A binder for this site on a C-type lectin domain-containing protein from Percomorphaceae faces a mixed chemical problem. The surface is mostly loops, where exposed phenylalanine rings lie among acidic side chains, a lysine and an arginine. The rings offer nonpolar area to cover, while the charged groups nearby need partners or continued access to water. All structures and outcomes here are computed predictions, and no binding has been measured.

Target sequence: MGRTIIIIFLCTVVEGEIGKHSFISIKKTWLEAQSYCRLYYTDLSFVSSQSDQDMVVQAAGGKDPTGWIGLYRDPDNTTAWMWSGGGIITYQNWDSGEPNNFFGKESCVTIVFDGKWNDATETRSFPFYSAKVKLGLS

Starting design, an 85-residue minibinder: QSPALRAALEAVLAGDAPPQPPEKNGESPEDYDFKEAFRRVRRGGSREEADEVVAWAAAVLADPDVSEEDKRQLRQYIRRFLAEQ

Predicted structure:
């Protein structure tokens, strides 16, 4: 009984404090950020719902939320988008007029100031969002 | 955006470009992040940031080494920025 209560409380506290996303303020290119997340966390964040989108923006803690997420353009189909951790796009939150593949060199995705999405040149350096713990059931 | 920034960007689109950028050590148009720069300016960027965006836009549109497709995209982006207030 006491172990069960403690386990439930710890799980609740961990989820409530950590959330599903962490904002890492170190600036890295998309590939560097992906490698960093795979080494220290799980992967760059994926966003599958409005609720998830809200949690991502909240992870920035009221600061400028500009940063990489795990979305990248499929190199074999330039109109398709894929998540770093696997799977195709199911939820979209593009900024007005995006994605536009500006100058033909935008293959990765940032959150921008208002929380919307922008395709960006993957060799630029930004802060980034990491998924904390990916549920094994997904 | 300020009336001065609007007027400057309209002049750029019309081909009445201002002088070259004050900084010329930049390599190529691809190194300047126009989309992020316009976003900074929209959310209350400094006069200096606004002048820089205008100068780079004028330089890119006047650069014969920049493709017409890239120039078209930049003009389209500027027009969208102006339409958004």
């Amino acid at each position: 009984m006491g172990r069960t209560i403690i386990i439930i409380f710890l799980c609740t506290v961990v989820e409530g404090e950590i959330g599903k996303h962490s904002f890492i303020s170190i600036k890295k290119t998309w590939l560097e950020a992906q490698s960093y997340c795979r080494l220290y966390y799980t992967d760059l964040s994926f966003v599958s719902s409005q609720s998830d989108q809200d949690m991502v923006v909240q992870a920035a803690g009221g600061k400028d939320p500009t940063g990489w997420i795990g979305l990248y353009r499929d190199p074999d189909n330039t109109t398709a988008w894929m998540w770093s951790g696997g799977g195709i796009i199911t939820y979209q939150n593009w900024d007005s007029g995006e994605p536009n593949n500006f100058f033909g060199k935008e293959s990765c995705v940032t959150i921008v100031f208002d929380g919307k999405w922008n395709d960006a040149t993957e060799t630029r350096s930004f802060p980034f969002y990491s998924a904390k713990v990916k549920l094994g059931l997904s | 955006q300020s009336p001065a920034l609007r007027a400057a960007l309209e002049a750029v689109l019309a081909g009445d470009a201002p002088p070259q950028p004050p900084e010329k050590n930049g390599e190529s148009p691809e190194d300047y992040d126009f989309k992020e720069a316009f976003r900074r300016v929209r959310r209350g960027g400094s006069r200096e940031e606004a002048d820089e965006v205008v100068a780079w836009a004028a330089a890119v549109l006047a650069d014969p080494d920049v493709s017409e497709e890239d120039k078209r995209q930049l003009r389209q982006y500027i027009r969208r920025f102006l339409a958004e207030q």

The starting binder meets the target with a loop and two helices. In the loop, E30 pairs with target K105, and D31 and D33 engage target R124. From helix 2, K35 and R39 reach an acidic patch around target E98, R43 lies against target F113 and pairs with D64, and F34 covers target F102 and F103. Helix 4 meets the same rings through D70, Q73, L74 and Y77. Every change below is made in the binder and judged against the parent sequence, the best design up to that point.

L74->R scores far below the starting design. In helix 4, the leucine rests against target F102 and F103, and with arginine the complex has no reliable predicted arrangement. Arginine can stack on aromatic rings, but it is longer than leucine and its charge is costly to shield from water, so it probably suits this nonpolar spot poorly. The parent sequence stands.

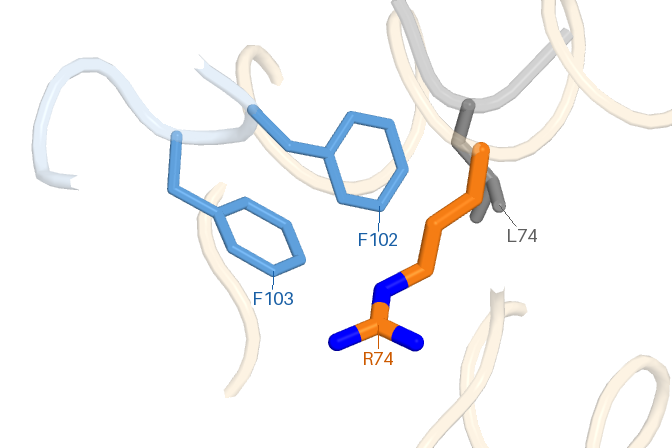
L74->R beside target F102 and F103, with the old side chain in gray, the new one in orange and target residues in blue. Each close-up shows one of several predicted models, with close polar atoms joined by dashes; the text follows the consensus of the predictions, so the two can differ.

D70->N is superior by the score. Both side chains touch target F103 from helix 4, and they are nearly the same shape, but the amide removes a negative charge from beside the ring. The binder loop also adjusts: E30 gives up its salt bridge to target K105 and settles against F103, while D31 takes over the pairing with K105. A neutral polar group plausibly makes a better neighbor for both the ring and the acidic loop. This variant becomes the parent sequence.

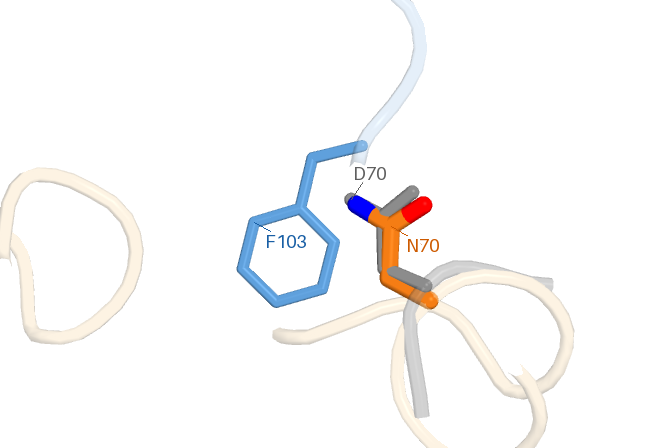
D70->N next to target F103.

E36->D + E69->A scores above the new parent. In helix 2, E36 only grazes target T66, and the shorter aspartate brushes T66 and F126. Position 69, in helix 4, has no lasting contact with the target as either residue. Elsewhere, binder R40 gains a salt bridge to target D64. Shortening a nearby acid may free R40 for that pairing, and alanine both favors a helix and removes a negative charge, but the separate contributions are unknown. Both changes join N70 in the parent sequence.

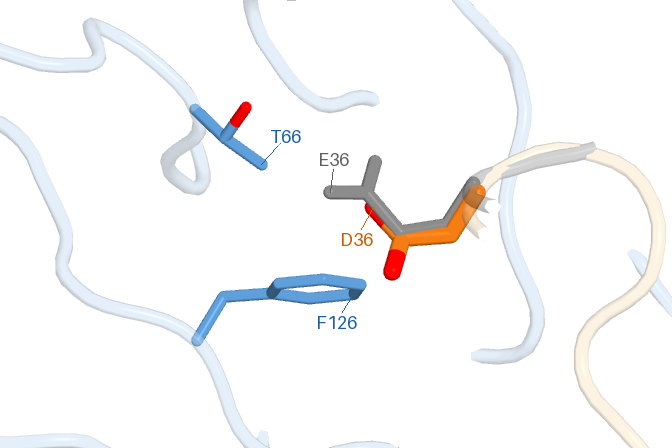
E36->D with target T66 and F126.

K35->H + R43->W is far inferior by the score, and the model cannot place the binder with confidence. In the parent, K35 forms salt bridges with target E98, E106 and D119, hydrogen bonds to N100, N118 and the D119 backbone, and lies along F102. Histidine is shorter and mostly uncharged, so it is unlikely to satisfy that acidic pocket. Tryptophan also adds rigid bulk where R43 meets target F113. Losing the lysine is the likelier cause, though the pair does not isolate it. Neither change is kept.

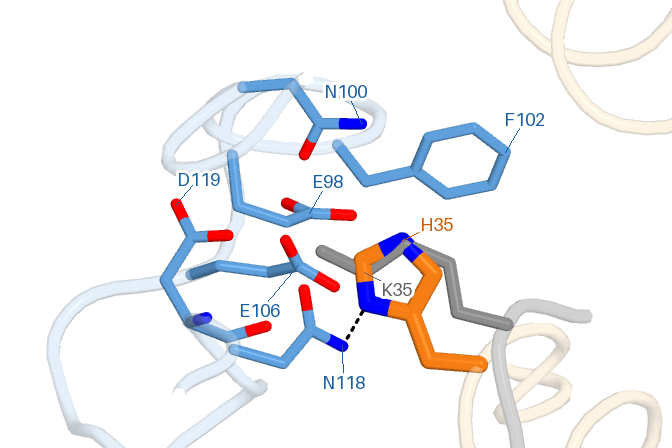
K35->H among target E98, N100, F102, E106, N118 and D119.

With D33->S + R43->I, the variant falls far below the parent. The loop serine hydrogen bonds to target R124, where aspartate had packed against it and formed a salt bridge, and binder D31 loses its backbone hydrogen bond to R124. Isoleucine still touches target F113. New links from binder D36 to target R124 and from binder E84 to target S96 do not make up the difference. A looser hold by the loop may be responsible, as may the loss of a positive charge facing an acidic surface. The parent is unchanged.

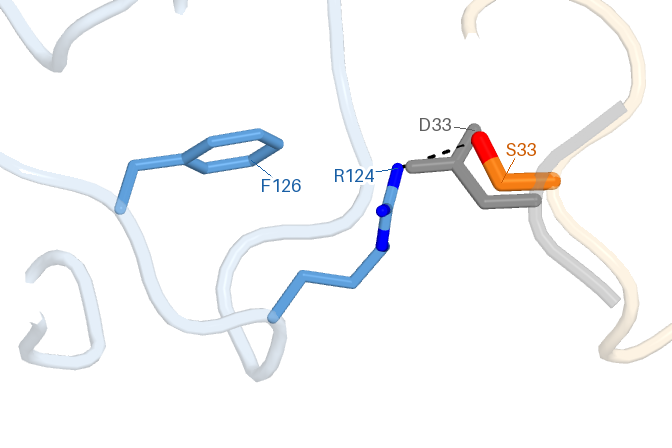
D33->S near target R124 and F126.

N70->L also scores far below the parent and is set aside. Leucine keeps the contact with target F103, but binder L74 comes away from both F102 and F103, and the salt bridge from binder D31 to target K105 disappears. A nonpolar residue looks natural beside a phenylalanine, yet here it seems to disturb the packing one helical turn away.

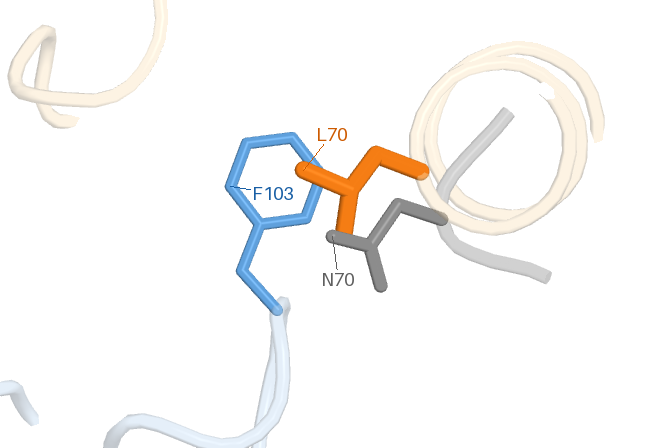
N70->L against target F103.

E30->W + Q73->Y proves far inferior by the score, with no dependable model of the complex. In the parent, E30 touches target F103, while Q73 lies against F102 and hydrogen bonds to the backbone of target N100 and F103. Tyrosine cannot reproduce the geometry of that amide, and large rings at both positions may crowd the same target loop. Either change could be at fault, and both are dropped.

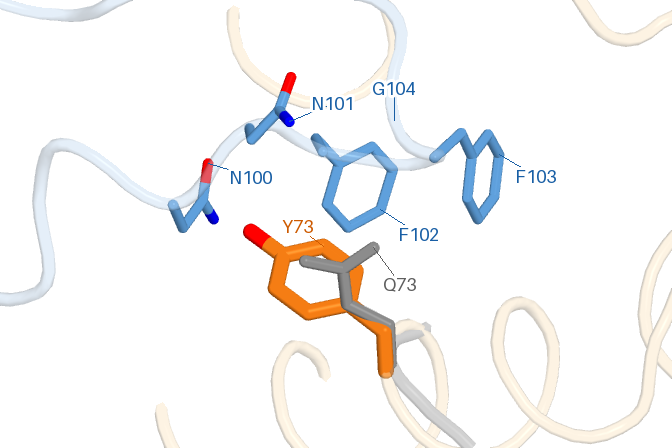
Q73->Y, with the variant laid onto the earlier design's pose, beside target N100, N101, F102, F103 and G104.

For Y32->E + Q73->E, the score lies far below the parent's, and again no trustworthy pose emerges. Binder Y32 makes only glancing contact with target R124. Glutamate at 73 preserves the shape of glutamine but cannot donate a hydrogen bond, so it would be a poor partner for backbone carbonyls. The pair also brings more negative charge toward an acid-rich site. Both effects could contribute, and the parent stays.

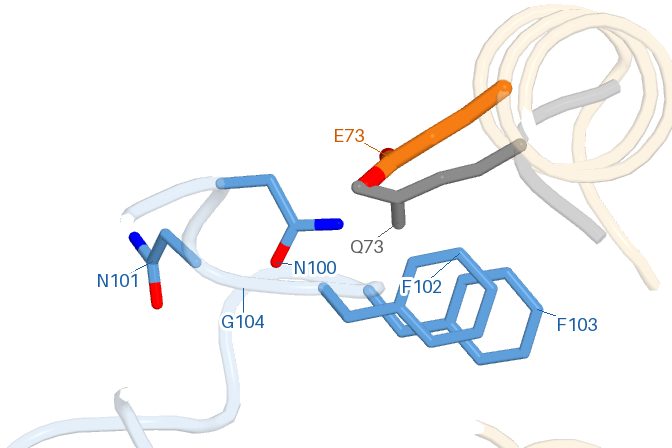
Q73->E alongside the target loop from N100 to G104.

N70->T + E84->L comes in far below the parent. Threonine still touches target F103, but binder L74 loses F102 and binder D31 loses target K105, much as with leucine at 70. Near the binder's C terminus, a faint contact between E84 and target S96 vanishes. The recurring losses point toward position 70, where a branch close to the backbone may alter the fit, although E84->L cannot be excluded. Neither change goes forward.

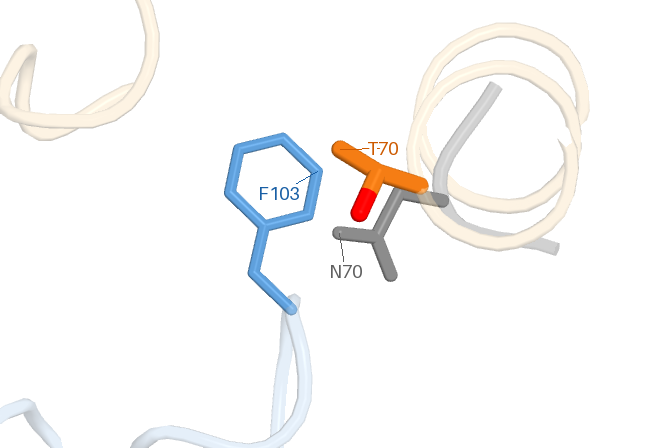
N70->T beside target F103.

Q73->L is far inferior to the parent by the score and is not retained. Leucine packs against target F103, but the hydrogen bonds to the N100 and F103 backbone are gone, as is this position's contact with F102. Because the change stands alone, it shows that position 73 matters in its own right. The glutamine amide apparently fastens helix 4 to the target loop in a way that nonpolar contact cannot replace.

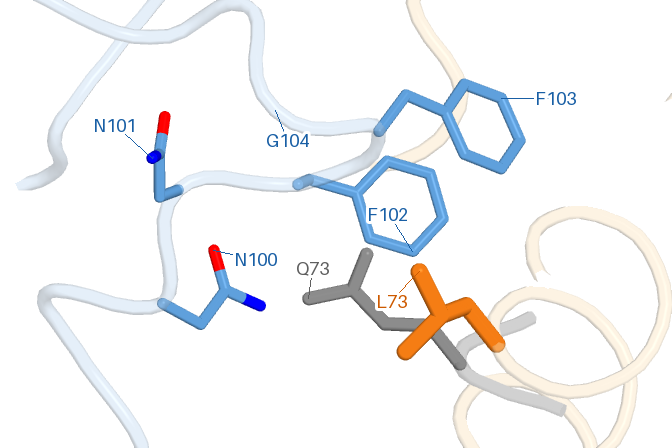
Q73->L facing target N100, N101, F102, F103 and G104.

The variant E30->M + Y32->E scores far below the parent. Methionine makes no stable contact where E30 met target F103, and E32 merely skims target R124, as the tyrosine did. Binder F34 and L74 both leave F103, and binder R40 loses target D64, while binder R80 and E84 pick up target G97 and S96. The binder appears to shift toward those residues at the expense of the ring. Y32->E keeps a pose here, which suggests that Q73->E contributed to the earlier loss of one. The parent is retained.

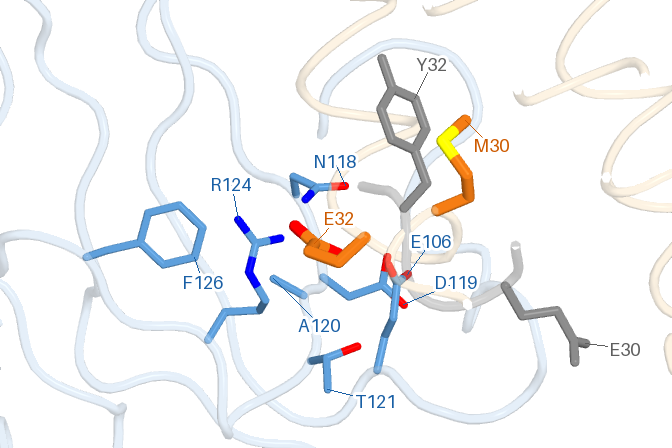
Y32->E and E30->M, with the old binder laid onto the new pose, near target residues including E106, D119, R124 and F126.

D31->E + D33->V is likewise far inferior by the score. Although it keeps its charge, E31 holds neither the salt bridge to target K105 nor the backbone hydrogen bond to R124. Valine touches R124 but cannot pair with its charge. Binder D36 takes up that pairing and R80 meets target G97, while R40 loses target D64. The loop seems to need acids of a particular reach, though the two changes cannot be separated. Both are discarded.

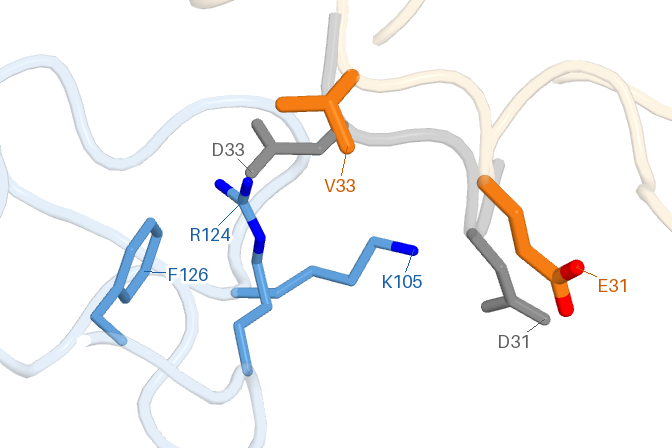
D31->E and D33->V with target K105, R124 and F126.

N70->W lands far below the parent, which remains in place. The asparagine sits against target F103, whereas the tryptophan variant yields no credible docked structure. The indole is probably too large for this position, whatever stacking it might offer.

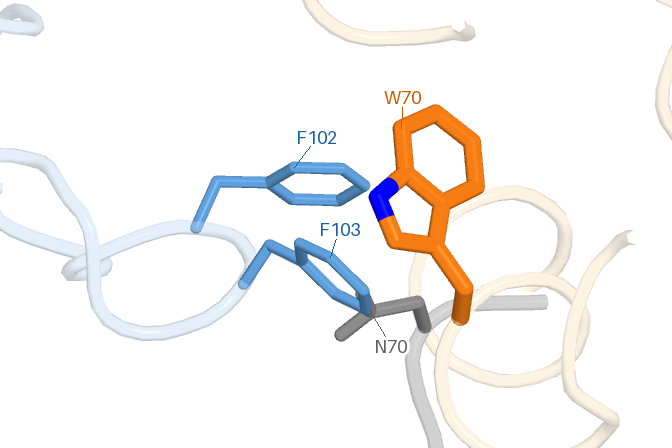
N70->W by target F102 and F103.

Y77->F + R80->Y is inferior by the score, though less severely. In helix 4, phenylalanine preserves the contact with target F102, and Y80 hydrogen bonds to target S96, where arginine only brushed S96 and G97. Binder K35 shifts its packing from target E98 to E106. These contacts do not clearly explain the decline, although losing a positive charge near the acidic patch may play a part. The parent keeps Y77 and R80.

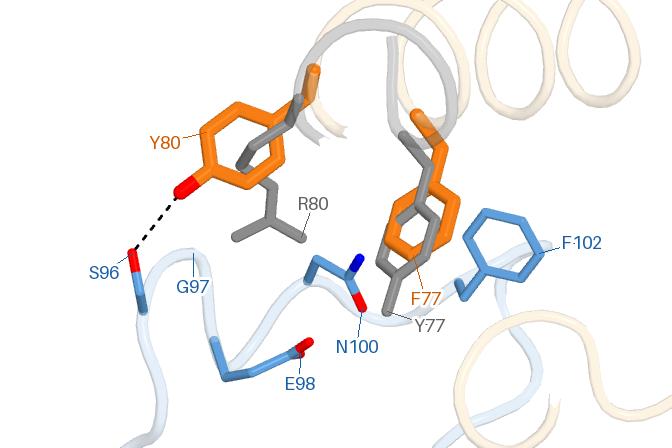
Y77->F and R80->Y near target S96, G97, E98, N100 and F102.

Y32->F + N70->Q scores below the parent, again without a steep drop. F32 gains a backbone hydrogen bond to target R124 and Q70 still touches target F103, but binder D31 loses its salt bridge to target K105. That bridge is also missing with aspartate, leucine or threonine at 70, so it may depend on both the length and the neutral amide of asparagine. The effect of Y32->F alone is unknown, and neither change is adopted.

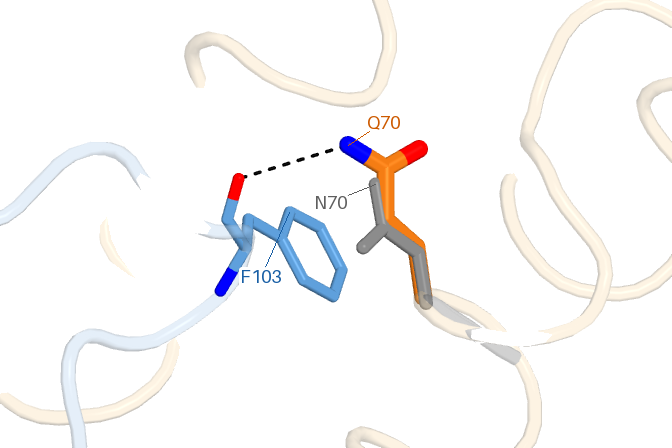
N70->Q next to target F103.

E30->R is far inferior by the score. The arginine finds no persistent partner where glutamate lay against target F103. Binder D31 loses target K105, F34 loses F103 and R40 loses D64, with only a gain between binder R80 and target G97 in return. Repulsion from K105 could displace the loop, but neutral methionine also failed to hold F103 in its paired variant, so the loss of the glutamate itself may matter. E30 stays in the parent.

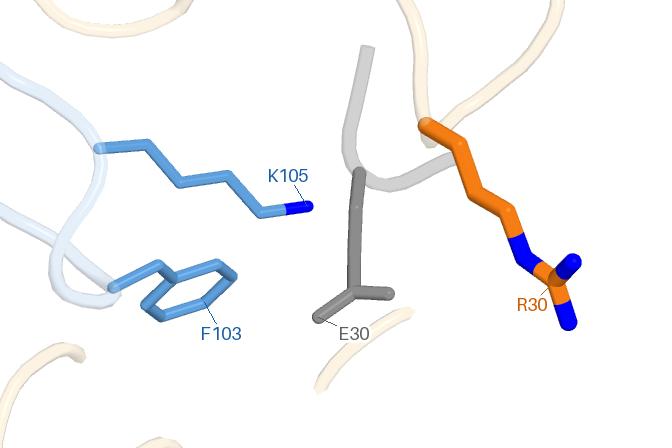
E30->R near target F103 and K105.

Y32->N + Q73->N scores far below the parent, and its placement on the target is uncertain. Asparagine at 73 keeps the amide but is a carbon shorter, possibly too short to reach the backbone of target N100 and F103. Y32 hardly touches target R124, yet its ring may help shape the binder loop, so either change could contribute. The parent is kept.

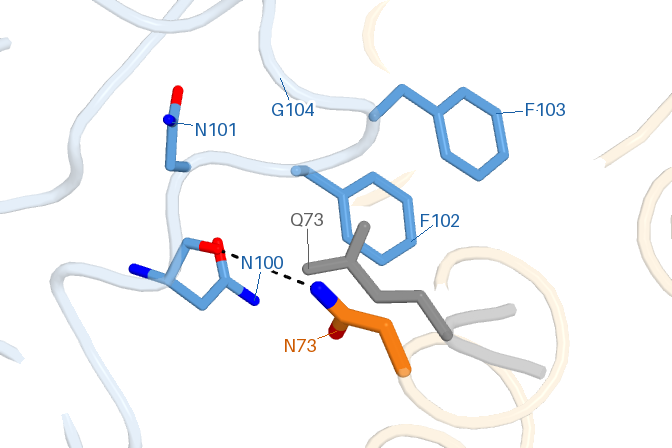
Q73->N beside the target loop from N100 to G104.

The best design overall carries E36->D + E69->A + D70->N. It scores far above the starting design, and its interface is predicted with confidence.

Final sequence: QSPALRAALEAVLAGDAPPQPPEKNGESPEDYDFKDAFRRVRRGGSREEADEVVAWAAAVLADPDVSEANKRQLRQYIRRFLAEQ

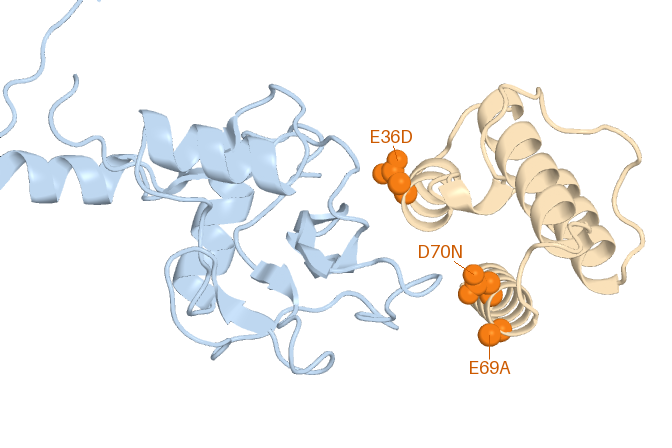
The whole final complex, with the target in pale blue, the binder in pale orange and side chains that differ from the start as orange spheres.

The predictions favor a binder that covers target F102 and F103 with nonpolar side chains at 34 and 74 and an aromatic ring at 77, bordered by well-fitted neutral amides. Glutamine at 73 reaches the target backbone, and asparagine at 70 sits beside F103 without a charge. On helix 2 they favor long basic residues: K35 for target E98, E106 and D119, R39 for D95 and E98, R40 for D64, and R43 against F113. The support for these comes from modelled contacts and paired changes, as does that for aspartate at 36 and alanine at 69. The loop scores best when acidic, with E30 against target F103, D31 paired with K105 and D33 paired with R124.

The predictions disfavor arginine at 30 or 74, a charged or bulky nonpolar residue at 70, and replacement of the amide at 73. New contacts toward target S96 and G97 never offset the accompanying losses, so the expected benefit lies in keeping the rings covered and the surrounding charges paired.